The starting design was a 67-residue minibinder that laid its five-stranded sheet against uracil phosphoribosyltransferase from Streptomyces coelicolor.

The target's sequence: MRLHVVDHPLVAHKLTTLRDQRTDSATFRRLADELVTLLAYEATRDVRTEQVDIHTPVSRTTGVKLSHPRPLVVPILRAGLGMLDGMVRLLPTAEVGFLGMVRNEETLQASTYATRMPDDLSGRQVYVLDPMLATGGTLVASIRELIKRGADDVTAVVLLAAPEGVELMERELAGTPVTVVTASVDERLNEQGYIVPGLGDAGDRMYGAAE

The binder's starting sequence: MLEVFENLTEEEMQELLKKFASDGEPVDFVDDSDEDGYVIFYESDDLIIVVEYFAKVDRFDLYVIRR

This is the structural model for those sequences.
Amino acid sequence: MRLHVVDHPLVAHKLTTLRDQRTDSATFRRLADELVTLLAYEATRDVRTEQVDIHTPVSRTTGVKLSHPRPLVVPILRAGLGMLDGMVRLLPTAEVGFLGMVRNEETLQASTYATRMPDDLSGRQVYVLDPMLATGGTLVASIRELIKRGADDVTAVVLLAAPEGVELMERELAGTPVTVVTASVDERLNEQGYIVPGLGDAGDRMYGAAE
Amino acid sequence: MLEVFENLTEEEMQELLKKFASDGEPVDFVDDSDEDGYVIFYESDDLIIVVEYFAKVDRFDLYVIRR
């Protein structure tokens, strides 16, 4: 497992506005989408391409297109859905899958309640979307489901991470082909499991107390 | 290819669902209905359609994905 914290002044600026409690839901959604796109730009540096011959209005030339098999984008339901538009804008030919996770309240174990993706993910570059890497349990379980399907190149794009979640992923996904890309690793989780200083509950900030 | 429709009333959501998936059936059900809402998947032809319901505001988002 590898961690990539994107160090860019525009990422930092947009994140600051997202953190600000005065930012309304409409502005929050717009900036979160923009931040996703900036993080995805960094996350896709190694996306595989192949050559293609084209004609410009002036001449023939050789360019590139995304290669096969198509990348797979997997938002983790429900919160990851809000990141999908920003990601797909960069990867317009990507296949979209879905993964829903639920935690048993007595055992705190995560399990899947919905999966919609190809049965075999070998040879695909897989991009997992989740706005928050808090405790890390959901993301670890999600990535293990992808590895079970043969995924050999997984990149998780999260807006914010807690060091507790990063540590869990490093421990549980040691020796696996996983990269985490984030705008920030914050100070800690609080007693309620919120990232500190964080930005609050991403779902609540995006959707106006859909709590 | 992705299209996103936000902040829909139930009537608006149903009209869009009818437009994109006239004969579609729910494929999976994401049950989070006890407090916050739900997510339903539809498949029709070469489309995946995701309907997300937000109970607190009684509104829907709809994602249309072409495969």

The binder's Phe41, Val50 and Ile65 gathered around the target's Phe98, while its Val50, Glu52 and Tyr63 covered target Leu81. Binder Leu2 rested on the same helix as Leu81, and binder Phe54 met target Tyr207. Salt bridges ran from the binder's Asp32 to target Arg78, and from its Asp28 and Glu43 to target Arg116. All structures and binding outcomes here were computed, with nothing measured experimentally.

The first design, L2I+D61F+R67K, improved predicted binding and became the incumbent, the base for further swaps. Binder Ile2 kept leucine's contacts, and Lys67 only grazed target Arg70. Where aspartate had hardly reached target Tyr207, Phe61 lay against both it and Arg29. Binder Glu6 gained a salt bridge to Arg29, while Asp28 lost its own to Arg116. The new aromatic packing was the likeliest contributor, though it was never tested alone.

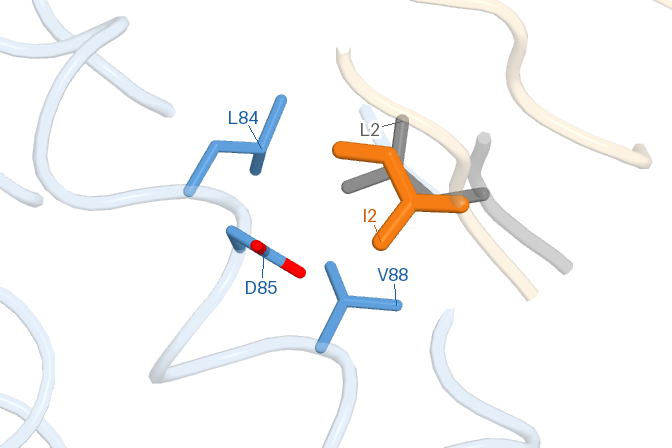
L2I beside target Leu84, Asp85 and Val88, with the old side chain gray, the new one orange and target residues blue. The close-ups each come from a single predicted structure, whose polar contacts are dashed; only those that persist from model to model count as bonds in the text.

With E6I+E52D, predicted binding was unchanged, and the incumbent stayed. Ile6 gave up the salt bridge to target Arg29, while the shorter Asp52 still paired with target Arg78 and touched Leu81.

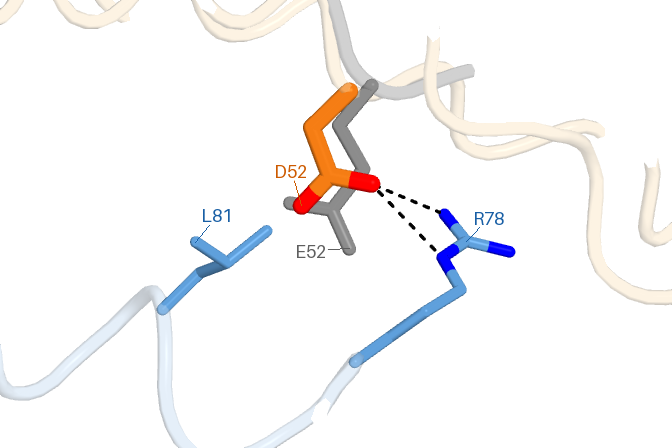
E52D with target Arg78 and Leu81.

M1G+E35G slightly improved predicted binding and was carried forward. Methionine had only skimmed target Val88 and Pro92, whereas Gly1 made a backbone-to-backbone hydrogen bond with Pro92, perhaps helped by glycine's flexibility. Binder position 35 had no lasting target contact before or after, though an indirect effect remained possible.

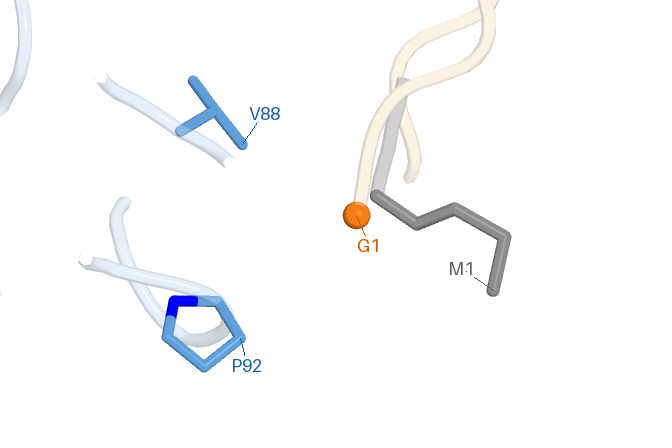
M1G with target Val88 and Pro92.

Next came V27D+Y63V, which greatly reduced predicted binding and was dropped. Asp27 turned a faint contact with target Arg116 into a salt bridge. But the small Val63 scarcely reached target Leu81, which tyrosine had covered, and binder Ile2 came away from target Leu84 and Asp85. Lost packing along this helix probably outweighed the new charge pair.

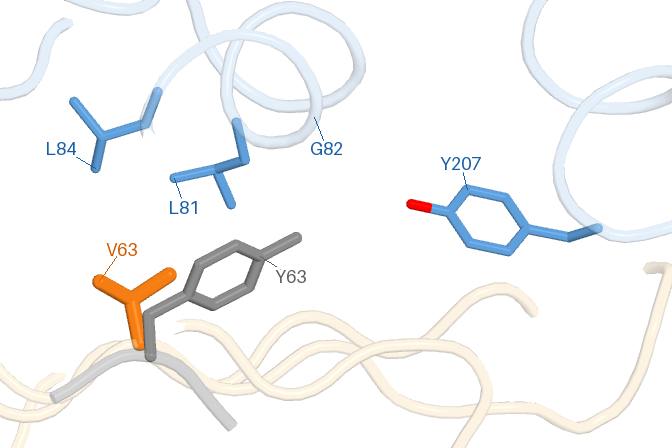
Y63V among target Leu81, Gly82, Leu84 and Tyr207.

E52D+V57I gave slightly improved predicted binding and a new incumbent. Asp52 preserved the bridge to target Arg78 and leaned on Leu81. Ile57 settled against the target's Tyr207, Gly208 and Ala209, which valine had merely brushed, and binder Ile65 picked up target Leu84. Isoleucine's extra carbon may have mattered, since E52D had brought no gain alongside E6I.

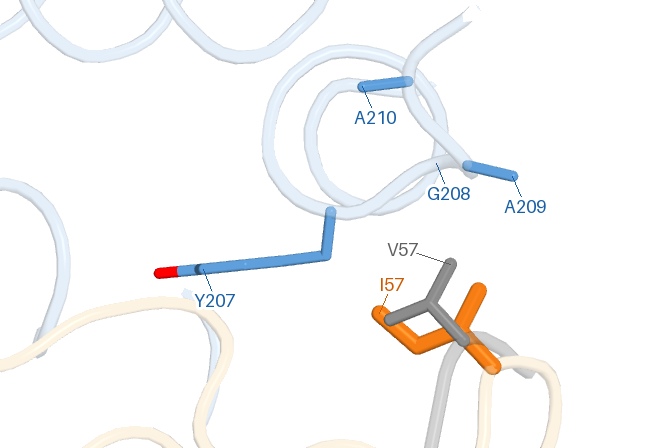
V57I beside target Tyr207, Gly208, Ala209 and Ala210.

For K18E+S33P, predicted binding was improved, and both swaps were kept. Position 18, on the binder's helix, made no stable contact either way. Serine had made none at 33, but Pro33 sat against target Tyr113. Proline packs well on aromatic rings and stiffens loops, so it plausibly contributed, although the swaps were not separated.

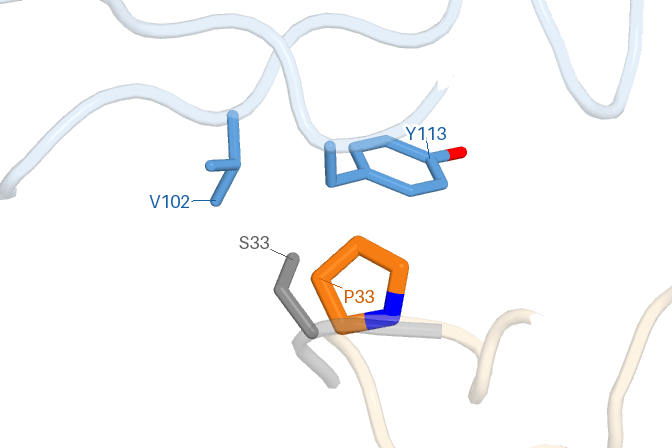
S33P with target Val102 and Tyr113.

I48T+D52Y reduced predicted binding and was set aside. The smaller, more polar Thr48 largely lost isoleucine's hold on target Phe98. Tyr52 spread across target Arg78, Leu81 and Tyr207 but could not supply aspartate's charge, though binder Asp36 formed a new bridge to Arg78. Binder residues 39, 53 and 54 also let go of that arginine, suggesting that the bulky ring disturbed its surroundings.

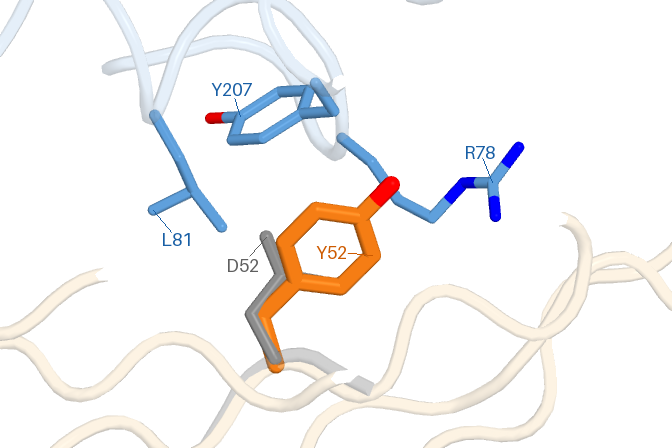
D52Y with target Arg78, Leu81 and Tyr207.

The design carrying V30R+F54W+I65F showed sharply reduced predicted binding, so the incumbent stood. Arg30 kept valine's contacts and hydrogen-bonded to the backbone of target Tyr113, and Trp54 added target Gly203 to its neighbours. Phe65 stayed on target Val96 and Phe98 but lost Leu84. Larger side chains may have crowded the interface, but the contacts did not explain so large a fall.

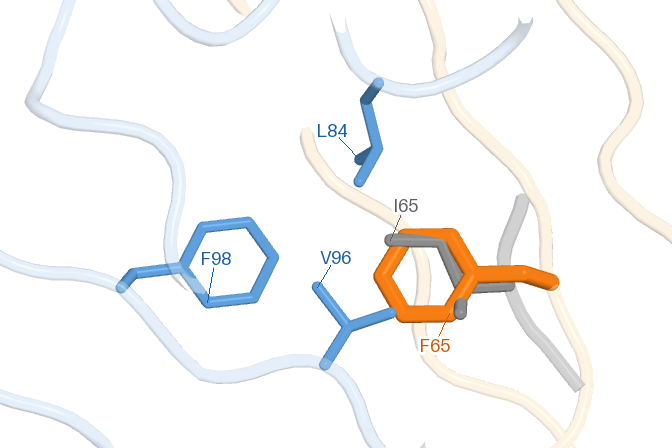
I65F with target Leu84, Val96 and Phe98.

D31E+Y38F left predicted binding unchanged and was not kept. Both swaps were conservative and peripheral: before and after, binder position 31 only grazed target Tyr113, and position 38 target Arg78.

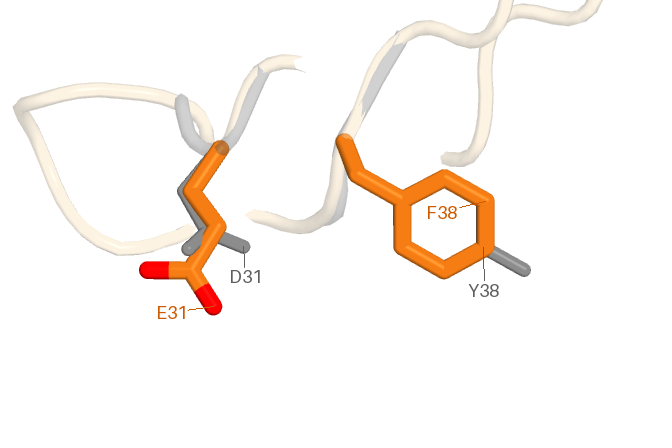
Y38F and D31E, with no target residue near enough to draw.

After N7L+D31E, predicted binding was also unchanged, as was the incumbent. Leu7 came just within reach of target Arg29 and Ala210, where asparagine had made no lasting contact, and Glu31 again skimmed target Tyr113.

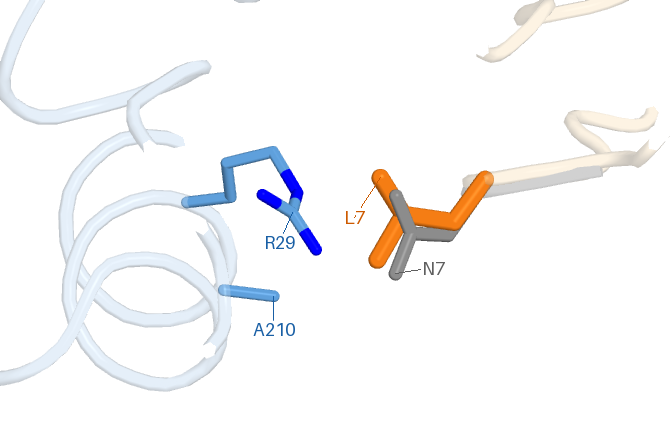
N7L near target Arg29 and Ala210.

I48Q+K56A made no real difference to predicted binding and was passed over. Gln48 traded packing against target Phe98 for a hydrogen bond to the backbone of Val96, possibly an even exchange. Neither lysine nor alanine at binder position 56 engaged the target consistently.

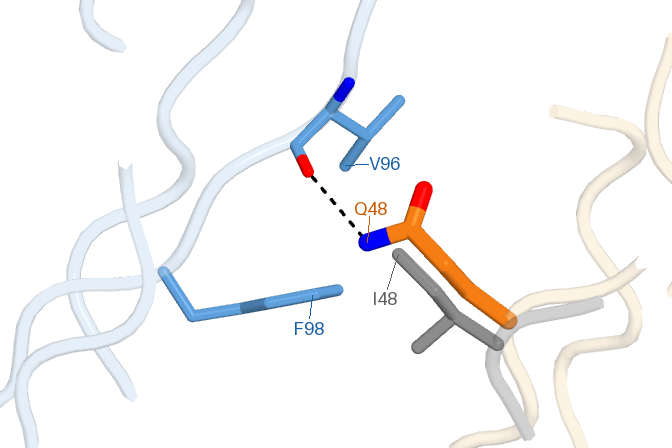
I48Q with target Val96 and Phe98.

With I2L+I57V, predicted binding held level, and the incumbent remained. Leu2 met the same target helix residues as isoleucine. Val57 kept target Ala209 but lost Tyr207, which suggested that any advantage of Ile57 was small.

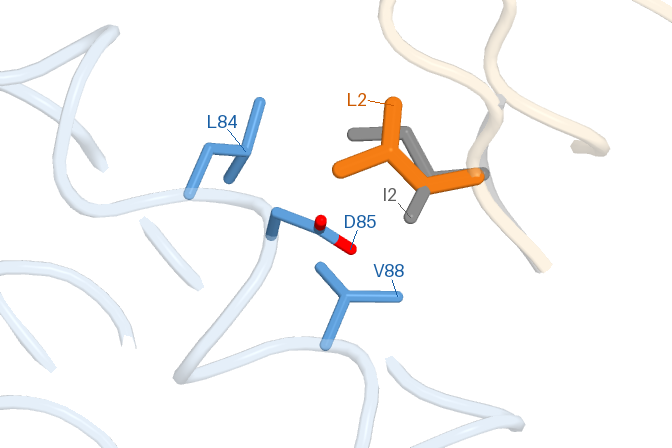
I2L beside target Leu84, Asp85 and Val88.

D28E+F54P+R66F left predicted binding unchanged and was not adopted. The longer Glu28 formed a salt bridge with target Arg116, which aspartate had hardly reached. Pro54 retained target Tyr207 but gave up Arg78, and binder position 66 stayed out of the interface. Gain and loss may have cancelled.

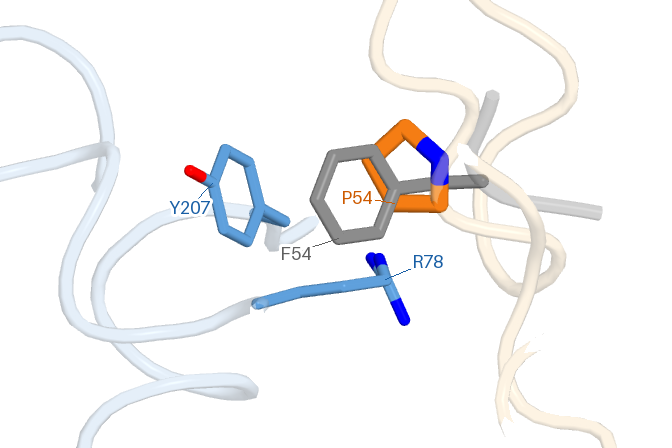
F54P with target Arg78 and Tyr207.

E6L+Y38F likewise matched the incumbent in predicted binding without replacing it. Leu6 still lay against target Arg29 but lacked the salt bridge, and Phe38 stayed at the fringe of target Arg78. As with E6I, the charge at binder position 6 appeared dispensable.

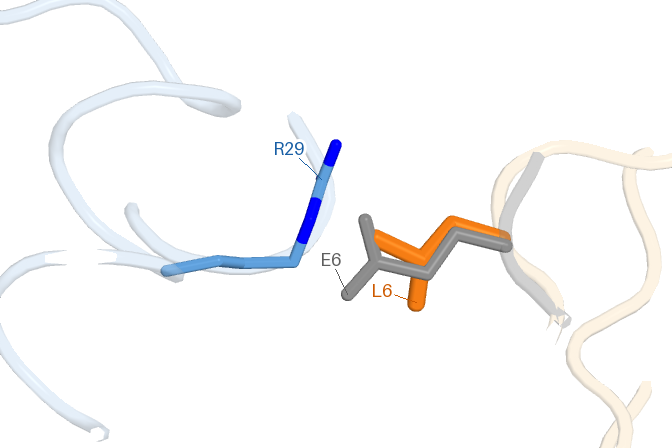
E6L beside target Arg29.

Under Y38D+Y63L, predicted binding was reduced, and the design was discarded. Asp38, like tyrosine, made only glancing contact with target Arg78. Leu63 shifted from target Leu81 to Leu84. Both replacements of binder Tyr63 had thus loosened its contact with Leu81, pointing to a role for the ring, although neither was tried alone.

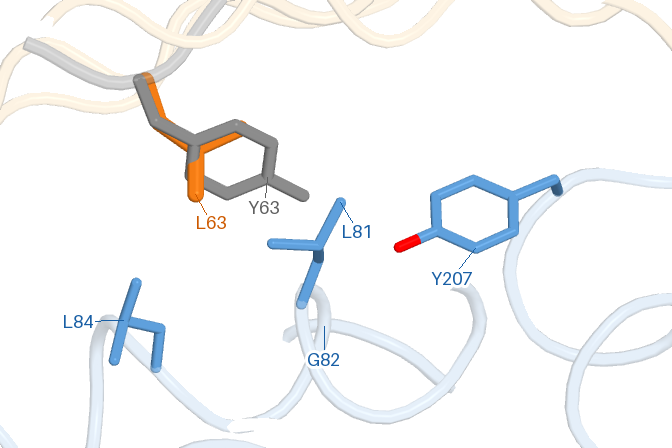
Y63L among target Leu81, Gly82, Leu84 and Tyr207.

F41M+I65M reduced predicted binding and was rejected. Both methionines still touched target Phe98, but Met41 exchanged target Arg116 for Thr115, and Met65 lost target Leu84, as Phe65 had. The bridge from binder Glu43 to Arg116 also disappeared. Flexible chains may have filled this patch less snugly than a ring and a branched side chain.

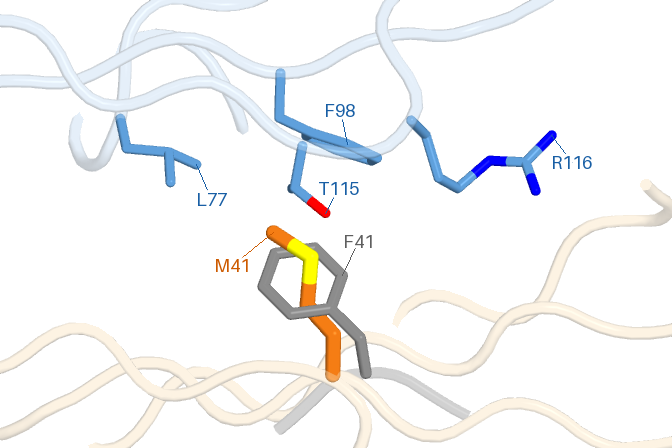
F41M with target Leu77, Phe98, Thr115 and Arg116.

F54H+A55K produced no appreciable change in predicted binding, leaving the incumbent in place. His54 stayed against target Tyr207 and replaced phenylalanine's packing against Arg78 with a hydrogen bond. Lys55, like alanine, found no stable partner on the target.

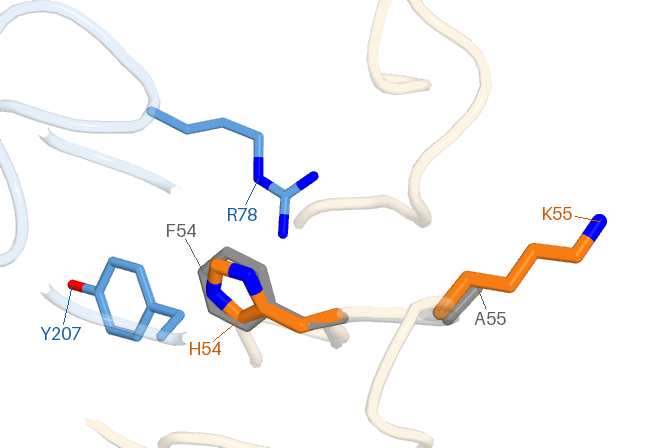
F54H and A55K with target Arg78 and Tyr207.

The best design overall therefore combined L2I+D61F+R67K, M1G+E35G, E52D+V57I and K18E+S33P. Its predicted binding was greatly improved over the start, and its interface was modelled with confidence.

Its sequence: GIEVFENLTEEEMQELLEKFASDGEPVDFVDDPDGDGYVIFYESDDLIIVVDYFAKIDRFFLYVIRK

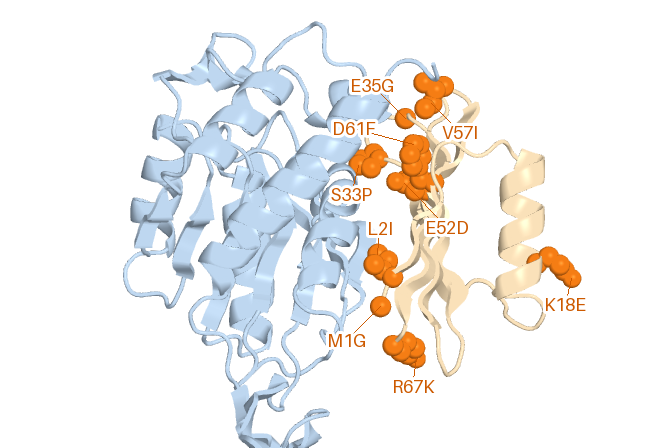
The final complex, with the target pale blue, the binder pale orange and side chains that differ from the start as orange spheres.

So what did this target want? With the caution that swaps always came in groups, the predictions favored a hydrophobic sheet face: binder Phe41, Val50 and Ile65 around target Phe98, Tyr63 over target Leu81, and isoleucine or leucine at position 2 along that helix. Beside this core they favored acids facing arginines, with binder Asp32 and either acid at 52 for target Arg78, and Glu43 for target Arg116. Gains accompanied nonpolar packing at the rim, from binder Phe61 against target Arg29 and Tyr207, Pro33 against target Tyr113 and, less certainly, Ile57 against Tyr207.

Binder positions 6, 48 and 54 were more forgiving, accepting leucine or isoleucine at 6, glutamine at 48, and histidine or proline at 54. The predictions disfavored designs that put an aliphatic residue at 63, tyrosine at 52 with threonine at 48, methionines at 41 and 65, or extra bulk at 30, 54 and 65 together. New salt bridges elsewhere did not rescue predicted binding in designs that had lost core packing.